Student: The target is a bacterial acylphosphatase: MKAFHAFIEGEVQGVGFRYATLGRARLLGIQGWVRNTQDDEVEVWAQGEEGALASFLEWLHRGPVYAEVRNVRCTWREPRGDYSSFEIAF

The starting binder is a nanobody: EVQLVESGGGVVQPGGSLRLSCAASGFTLSTSSMYWYRQAAGIERELIASIFDGGDIRYVKSVKGRFTISRDNSENTMYLQMNSLRAEDTGLYYCAKLNLGLGLNPGNITDNFFYWGQGTLVTVSS

Modelled complex:
């Protein structure tokens, strides 16, 4: 079990990013959350198996088709709590 | 050992063209997602173009229609063809590959998530 905390910069709000992230996370078995920030970024907390997290992080550099990802700031972290699923946070 | 070496930068006039090369060693480029970033003075690096391992290609709006990413798998090399260059395209251009192994330990800083080349300078001036 590994975790990362990421901020996605670019034209990433209002393009279905959070919904697409939810779907991708569930396909990969990732737990955590995704939300929009006040700085027009998308913020993600992700926990899961190392290989699944690597695939998820690579996808976050891509995003949904209408997104323009210009940067992903990511920090590896210790897993927090016992998340049972991946959710959109508000 | 993963290494990336950029080349092809230079000085050109507005409206000119350049082709950048990214020679890769230590991994198979054709099965990897690869990225072009650029950095103007005093600004953080920004992603400008990507080619994903499935062949999907994305560009940021400021370069779409002017820049073309491609790769030559027999030479393990990625290219960025830059046409209709503008002064605001001036900067240091880097190719990059995700380094997922370095970022797996808690507390690692995110800037270690890429292998970077040393960059090649593009100057667009009249």
């Amino acid at each position: 079990m590994k975790a990362f905390h990421a901020f996605i910069e670019g034209e990433v709000q209002g393009v279905g990013f959070r919904y697409a992230t939810l779907g991708r996370a569930r396909l990969l078995g990732i737990q955590g959350w995704v939300r929009n920030t006040q700085d027009d970024e998308v913020e993600v907390w992700a926990q899961g198996e190392e290989g699944a997290l690597a695939s998820f992080l690579e996808w976050l550099h891509r995003g949904p088709v209408y997104a323009e990802v210009r940067n992903v700031r990511c920090t590896w972290r210790e897993p927090r709590g016992d998340y049972s699923s991946f959710e959109i946070a508000f | 050992e993963v290494q990336l070496v950029e080349s092809g930068g230079g000085v050109v006039q507005p409206g000119g063209s350049l082709r950048l090369s990214c020679a890769a060693s230590g991994f198979t480029l054709s099965t990897s997602s690869m990225y072009w970033y650029r950095q103007a003075a005093g600004i953080e690096r920004e992603l400008i173009a990507s080619i994903f391992d499935g062949g999907d290609i994305r560009y940021v709006k400021s370069v779409k229609g002017r820049f073309t990413i491609s790769r030559d798998n027999s030479e393990n090399t990625m290219y960025l063809q830059m046409n209709s260059l503008r002064a605001e395209d001036t900067g240091l251009y880097y190719c990059a590959k995700l380094n997922l192994g370095l970022g797996l330990n808690p507390g690692n800083i995110t800037d270690n998530f890429f292998y970077w080349g040393q960059g090649t300078l593009v100057t667009v001036s009249s």

Where is the site?

Tutor: It spans a target helix, the neighbouring strands and their loops. Nothing is measured in a lab: structures and outcomes alike are computer predictions. Numbering is sequential along each chain, with no antibody scheme. Each mutant is compared with the reference, the best design so far.

Student: Do the binder mutations R58V and F113W make the association less stable?

Tutor: Yes, it is predicted to be less stable, so neither stays. Arg58 in CDR2 hydrogen-bonds to the backbone of target Arg62, Gly63 and Pro64, which valine cannot do. Phe113 in CDR3 rests against target Leu57 and Cys74 through Trp76, where tryptophan may be too bulky. The mutant has no reliable pose, and either mutation could be responsible.

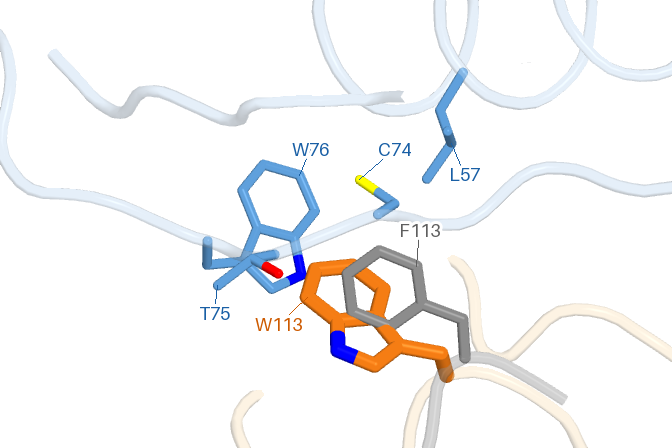
F113W is overlaid on the earlier pose, old side chain gray and new orange, with target Leu57, Cys74, Thr75 and Trp76 blue. Throughout, dashed lines are the polar contacts of just the one model drawn; only those that persist from model to model count as bonds in the text.

Student: Does P106N hurt or help binding?

Tutor: Neither, as modelled, so proline stays. This CDR3 residue lies against target Arg77 and Glu78, whereas asparagine only grazes Trp76. Binder Gly107 also loses its backbone bond to Trp76, at no evident cost.

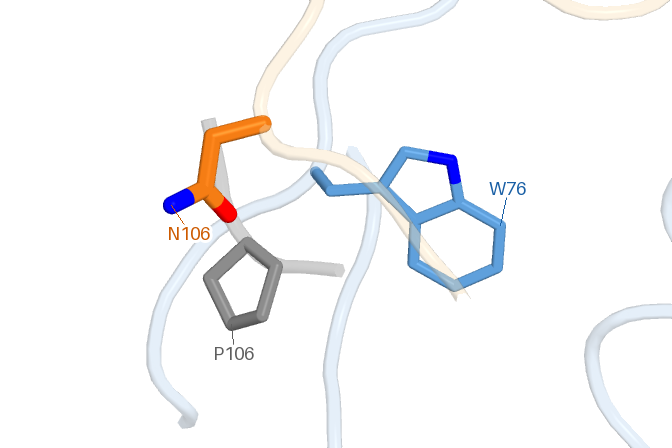
P106N is shown in the new pose beside target Trp76.

Student: Is N105F an improvement or a regression?

Tutor: It is predicted to perform on par and is dropped. Binder Asn105 just brushes target Trp76, and phenylalanine finds no lasting partner. Nearby CDR3 contacts with target Trp76 and Glu78 slip away.

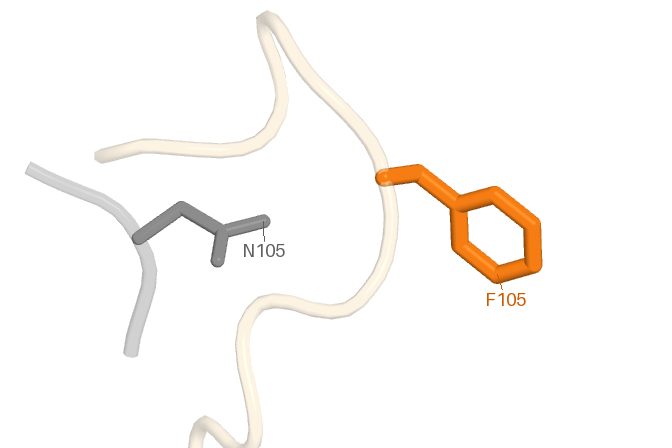
N105F is shown in the new pose, with no target residue nearby.

Student: Does Y35F improve recognition of the target?

Tutor: Yes, predicted recognition improves, making this the reference. Both rings at this CDR1 position press on target His61, so the spot may prefer a ring without a polar hydroxyl. Binder Phe52 also gains contact with His61, and binder Leu102 with target Glu50.

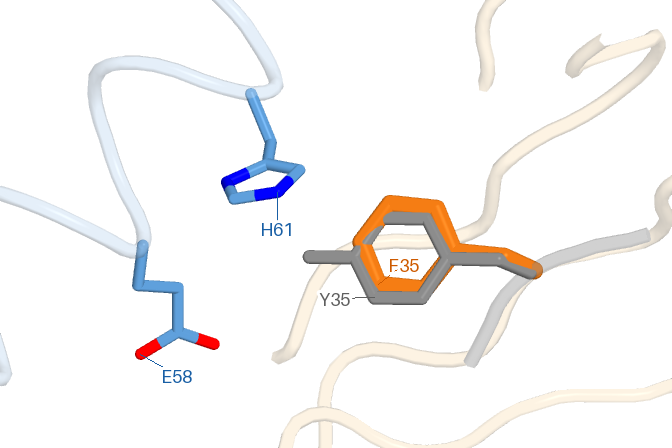
Y35F appears with target Glu58 and His61.

Student: Does L104I destabilize the association?

Tutor: No, computed stability is about the same, and leucine stays. These equally sized hydrophobic side chains both reach from CDR3 to target Trp76.

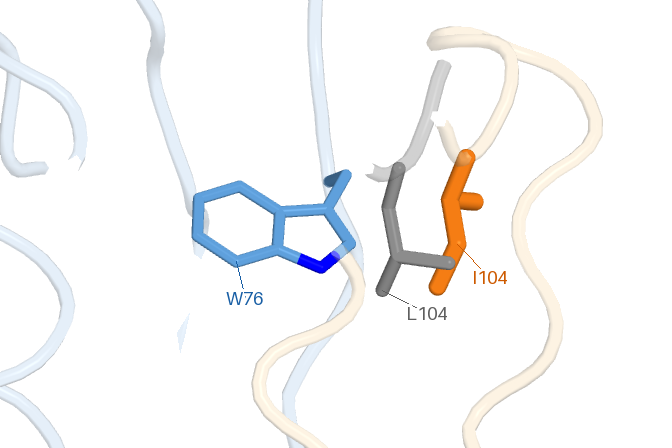
L104I appears with target Trp76.

Student: Do I109T and F113L together hurt or help?

Tutor: They help predicted binding, and both join the reference. Binder residue 109 only skims the target either way, while Leu113 keeps target Cys74 and Trp76 but gives up Leu57 and Thr75. Binder Asn108 and Thr110 gain hydrogen bonds to the backbone of target Trp76 and Val72 respectively, and binder Leu104 replaces Leu102 against target Glu50. Smaller residues may let CDR3 settle along the strand, though neither mutation can be credited alone.

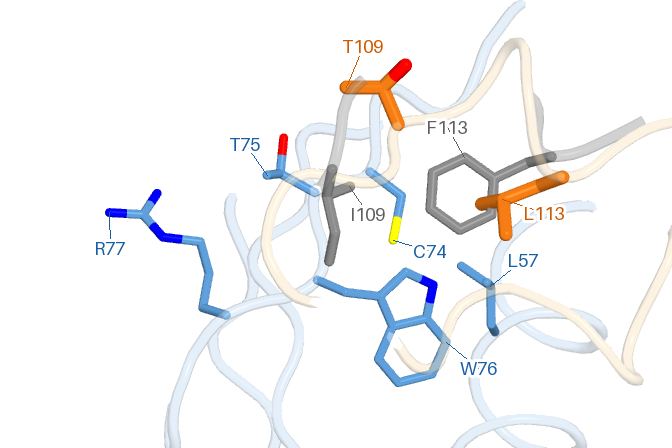
F113L and I109T appear with target Leu57 and Cys74 through Arg77.

Student: Is F52E an improvement or a regression?

Tutor: A large predicted regression, so it is discarded. Phe52 in CDR2 covers target His61 and Arg62, and the mutant cannot be placed with confidence. Glutamate might seem to suit arginine, but its charge probably cannot replace the ring's broad surface.

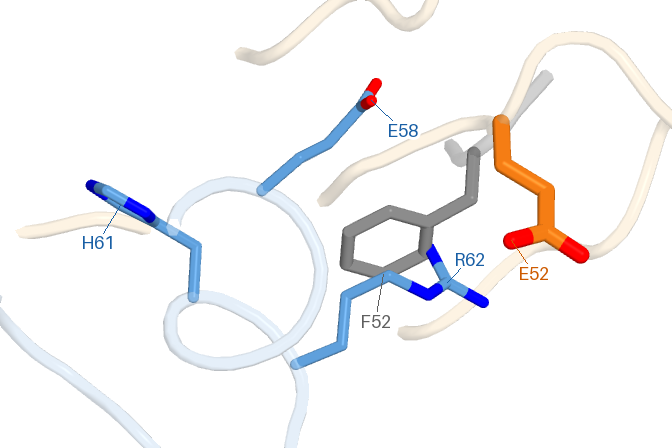
F52E appears with target Glu58, His61 and Arg62.

Student: Do F52W and T110V improve recognition?

Tutor: No, modelled recognition worsens, and the reference stands. Tryptophan keeps target His61 and Arg62 and adds Glu58. Valine keeps the backbone bond to target Cys74 and touches Arg73, but lacks the hydroxyl that bonds to the Val72 and Cys74 backbone. That loss is a plausible cause, though the larger ring may contribute.

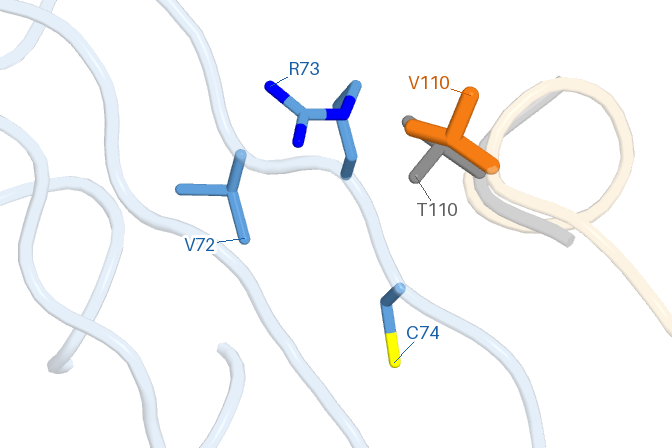
T110V appears with target Val72, Arg73 and Cys74.

Student: Does S33L make the association less stable?

Tutor: Yes, predicted stability falls, so serine stays. Ser33 in CDR1 hydrogen-bonds to target Glu58. Leucine still touches that glutamate, but presumably leaves its charge short of a polar partner.

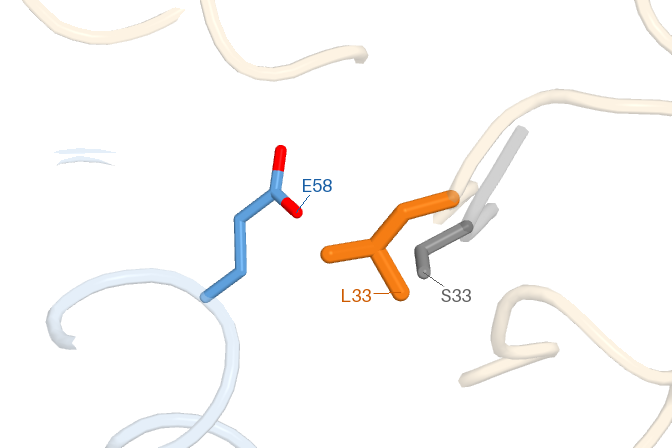
S33L appears with target Glu58.

Student: Do G103M, G107Y and T110I hurt or help?

Tutor: They hurt predicted binding and are dropped. Methionine reaches target Ala54 and Leu57, but both glycines' backbone bonds to target Trp76 vanish, as do threonine's bonds to Val72 and Cys74. Binder Pro106 and Asn108 lose their holds too. CDR3 seems to peel off the strand, with no single mutation isolated as the cause.

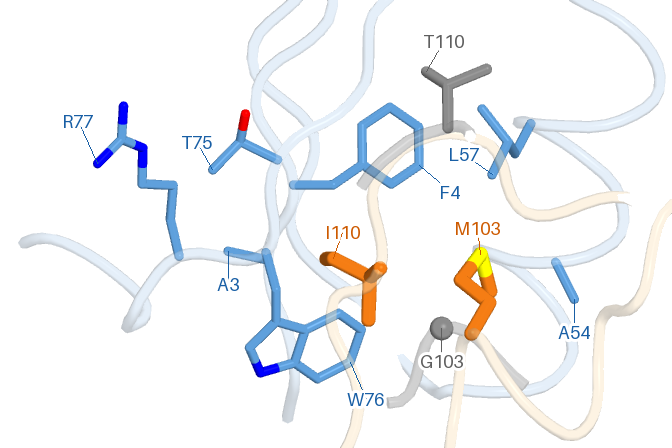
T110I and G103M are shown in the new pose with target residues including Ala54, Leu57 and Trp76.

Student: Is R58W an improvement or a regression?

Tutor: A large computed regression, so arginine stays. No dependable pose emerges. Tryptophan, with one side-chain donor, probably cannot reproduce arginine's fan of hydrogen bonds to the target backbone from Arg62 to Pro64.

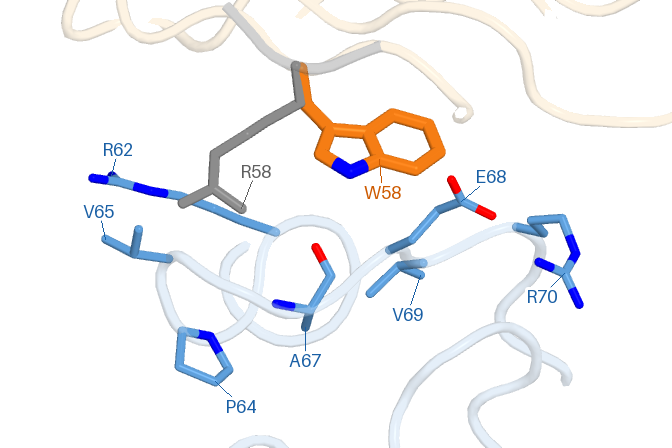
R58W is overlaid on the earlier pose near target Arg62, Pro64, Val65 and Glu68.

Student: Does N108L confer better recognition?

Tutor: Yes, predicted recognition improves, and the reference takes it. Leucine preserves the backbone bond to target Trp76 and adds packing against that residue, likely a good hydrophobic match. Binder Val60 loses touch with target Arg70.

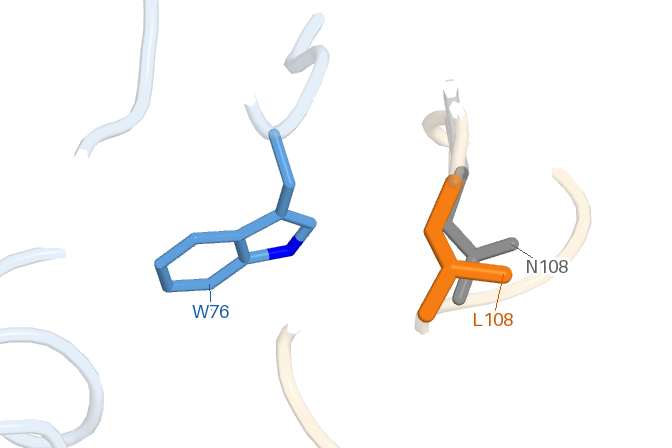
N108L appears with target Trp76.

Student: On this reference, does L104I lower stability?

Tutor: No, modelled stability is about the same, so leucine remains. Isoleucine keeps target Glu50 and Trp76, its backbone bonds to Lys2 and Glu50, and binder Val60 regains target Arg70. The added contacts bring no clear benefit.

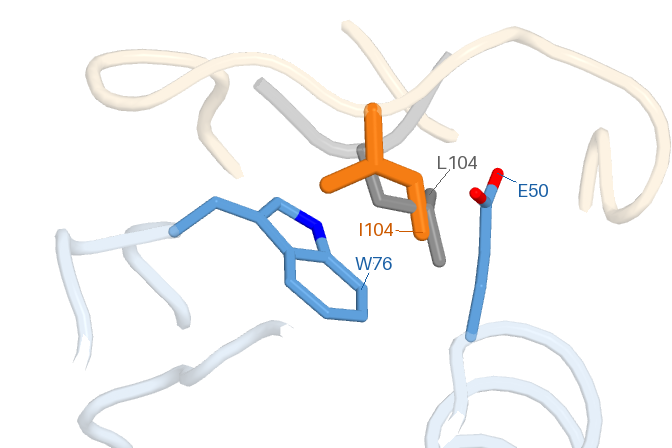
L104I appears with target Glu50 and Trp76.

Student: Does F35Y hurt or help?

Tutor: It hurts predicted binding greatly, and phenylalanine stays. Both rings meet target His61, so the contacts don't explain the drop. Burying the hydroxyl may be costly, which fits the earlier gain from removing it.

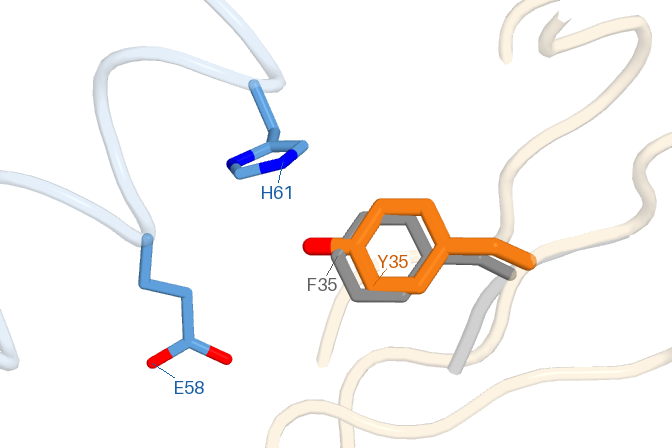
F35Y appears with target Glu58 and His61.

Student: Is L100F an improvement or a regression?

Tutor: Neither; it is predicted to be on par and is set aside. In CDR3, the ring keeps target Ala54 and adds Leu57, while binder Leu113 loses target Cys74, perhaps an even trade.

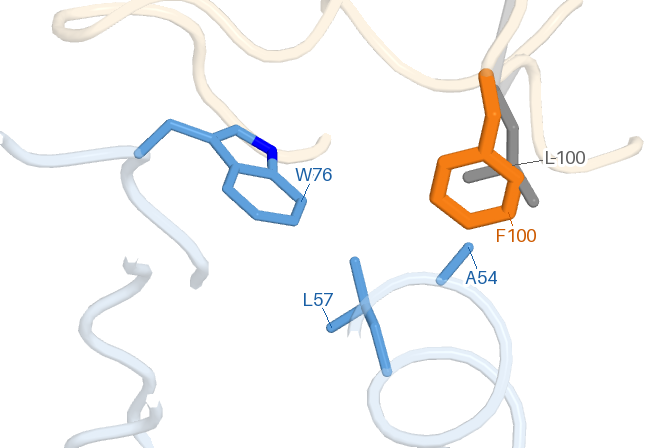
L100F appears with target Ala54, Leu57 and Trp76.

Student: Do F35Y, R58Y and F114N improve recognition?

Tutor: No, predicted recognition worsens sharply, and none is kept. They replace two rings on target His61 and the arginine that grips the target backbone, leaving no trustworthy pose. F35Y is damaging alone, so the others' share is unknown.

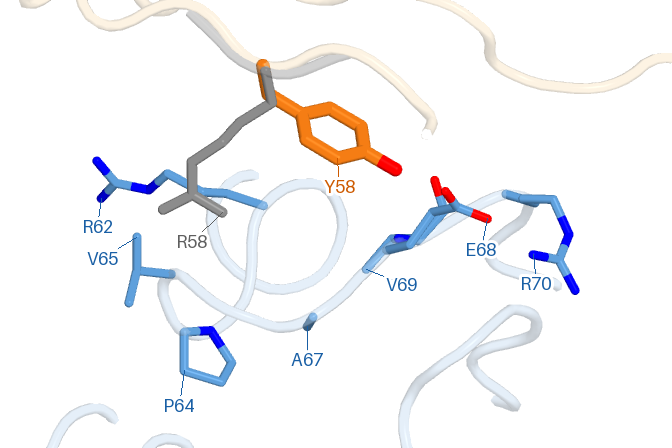
R58Y is overlaid on the earlier pose near target Arg62, Pro64, Val65 and Glu68.

Student: Does G54D make the association less stable?

Tutor: No, it is predicted to become more stable, and this is the new reference. Gly54 in CDR2 has no persistent contact, whereas aspartate joins binder Asp56 in salt-bridging target Arg62. That apparently outweighs binder Phe52 losing target His61.

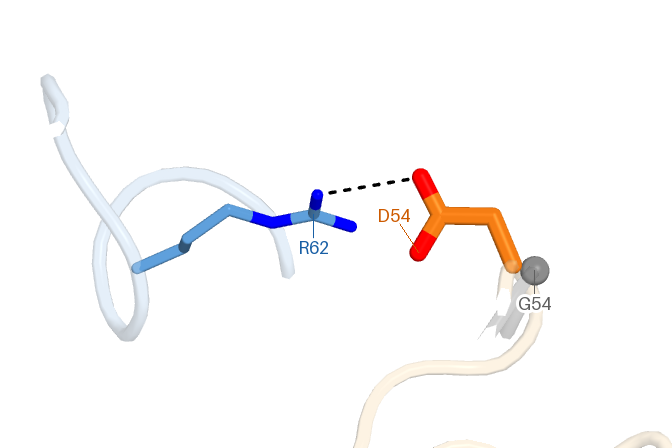
G54D appears with target Arg62.

Student: Do L100F, L104P and F114M hurt or help?

Tutor: They help predicted binding, and all are kept. In CDR3, Phe100 stays on target Ala54, Pro104 adds target Lys2 to Glu50 and Trp76, and Met114 stays on target His61. Binder Phe52 and Leu98 gain contact with His61, suggesting a snugger fit. The credit belongs to the set, as L100F alone was neutral earlier.

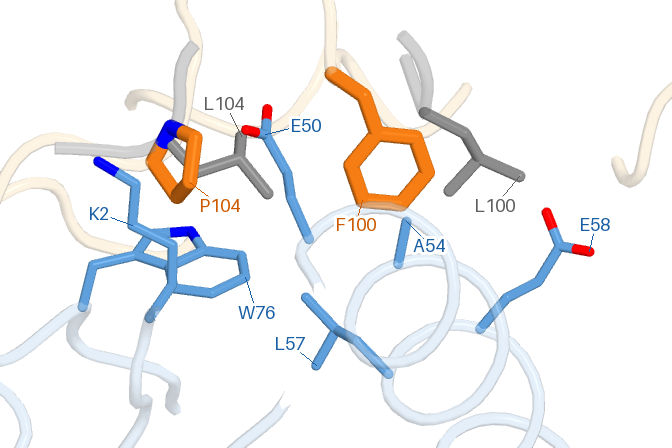
L104P and L100F appear with target residues including Lys2, Glu50, Ala54 and Trp76.

Student: Which design is best overall?

Tutor: The one carrying Y35F, G54D, L100F, L104P, N108L, I109T, F113L and F114M. Its interface is confidently modelled, and it is predicted to bind far better than the start: EVQLVESGGGVVQPGGSLRLSCAASGFTLSTSSMFWYRQAAGIERELIASIFDDGDIRYVKSVKGRFTISRDNSENTMYLQMNSLRAEDTGLYYCAKLNFGLGPNPGLTTDNLMYWGQGTLVTVSS

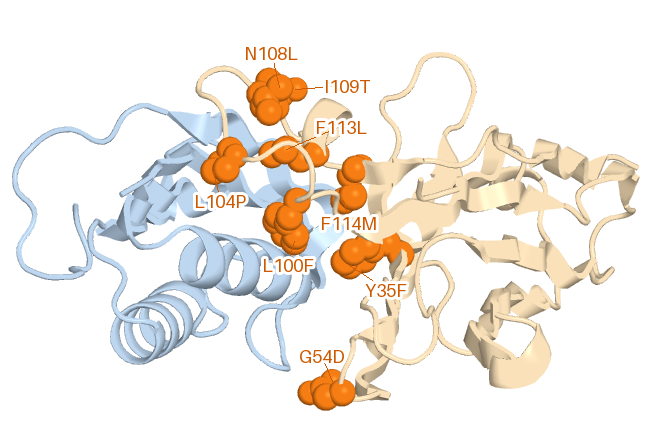
The final complex shows the target in pale blue, the binder in pale orange and the changed side chains as orange spheres.

Student: What does this target want from a binder?

Tutor: Around target His61, the predictions favor nonpolar packing, with phenylalanine at binder positions 35 and 52 alongside Leu98 and Met114. The neighbouring groups suit polar partners: binder Ser33 for target Glu58, binder Asp54 and Asp56 for target Arg62, and binder Arg58 for the backbone at the helix end.

Along the target strand from Val72 to Trp76, they favor hydrogen bonds from binder Gly107, Leu108 and Thr110, with Pro104, Leu108 and Leu113 gathered around the tryptophan. Framework Leu47 and Lys61 also hold target Arg70 and Glu11 respectively, though no mutant tests them.

They disfavor tyrosine at binder position 35, glutamate at 52, leucine at 33 and replacing Arg58. Removing the Thr110 hydroxyl also looks risky, although that evidence comes only from combined mutations.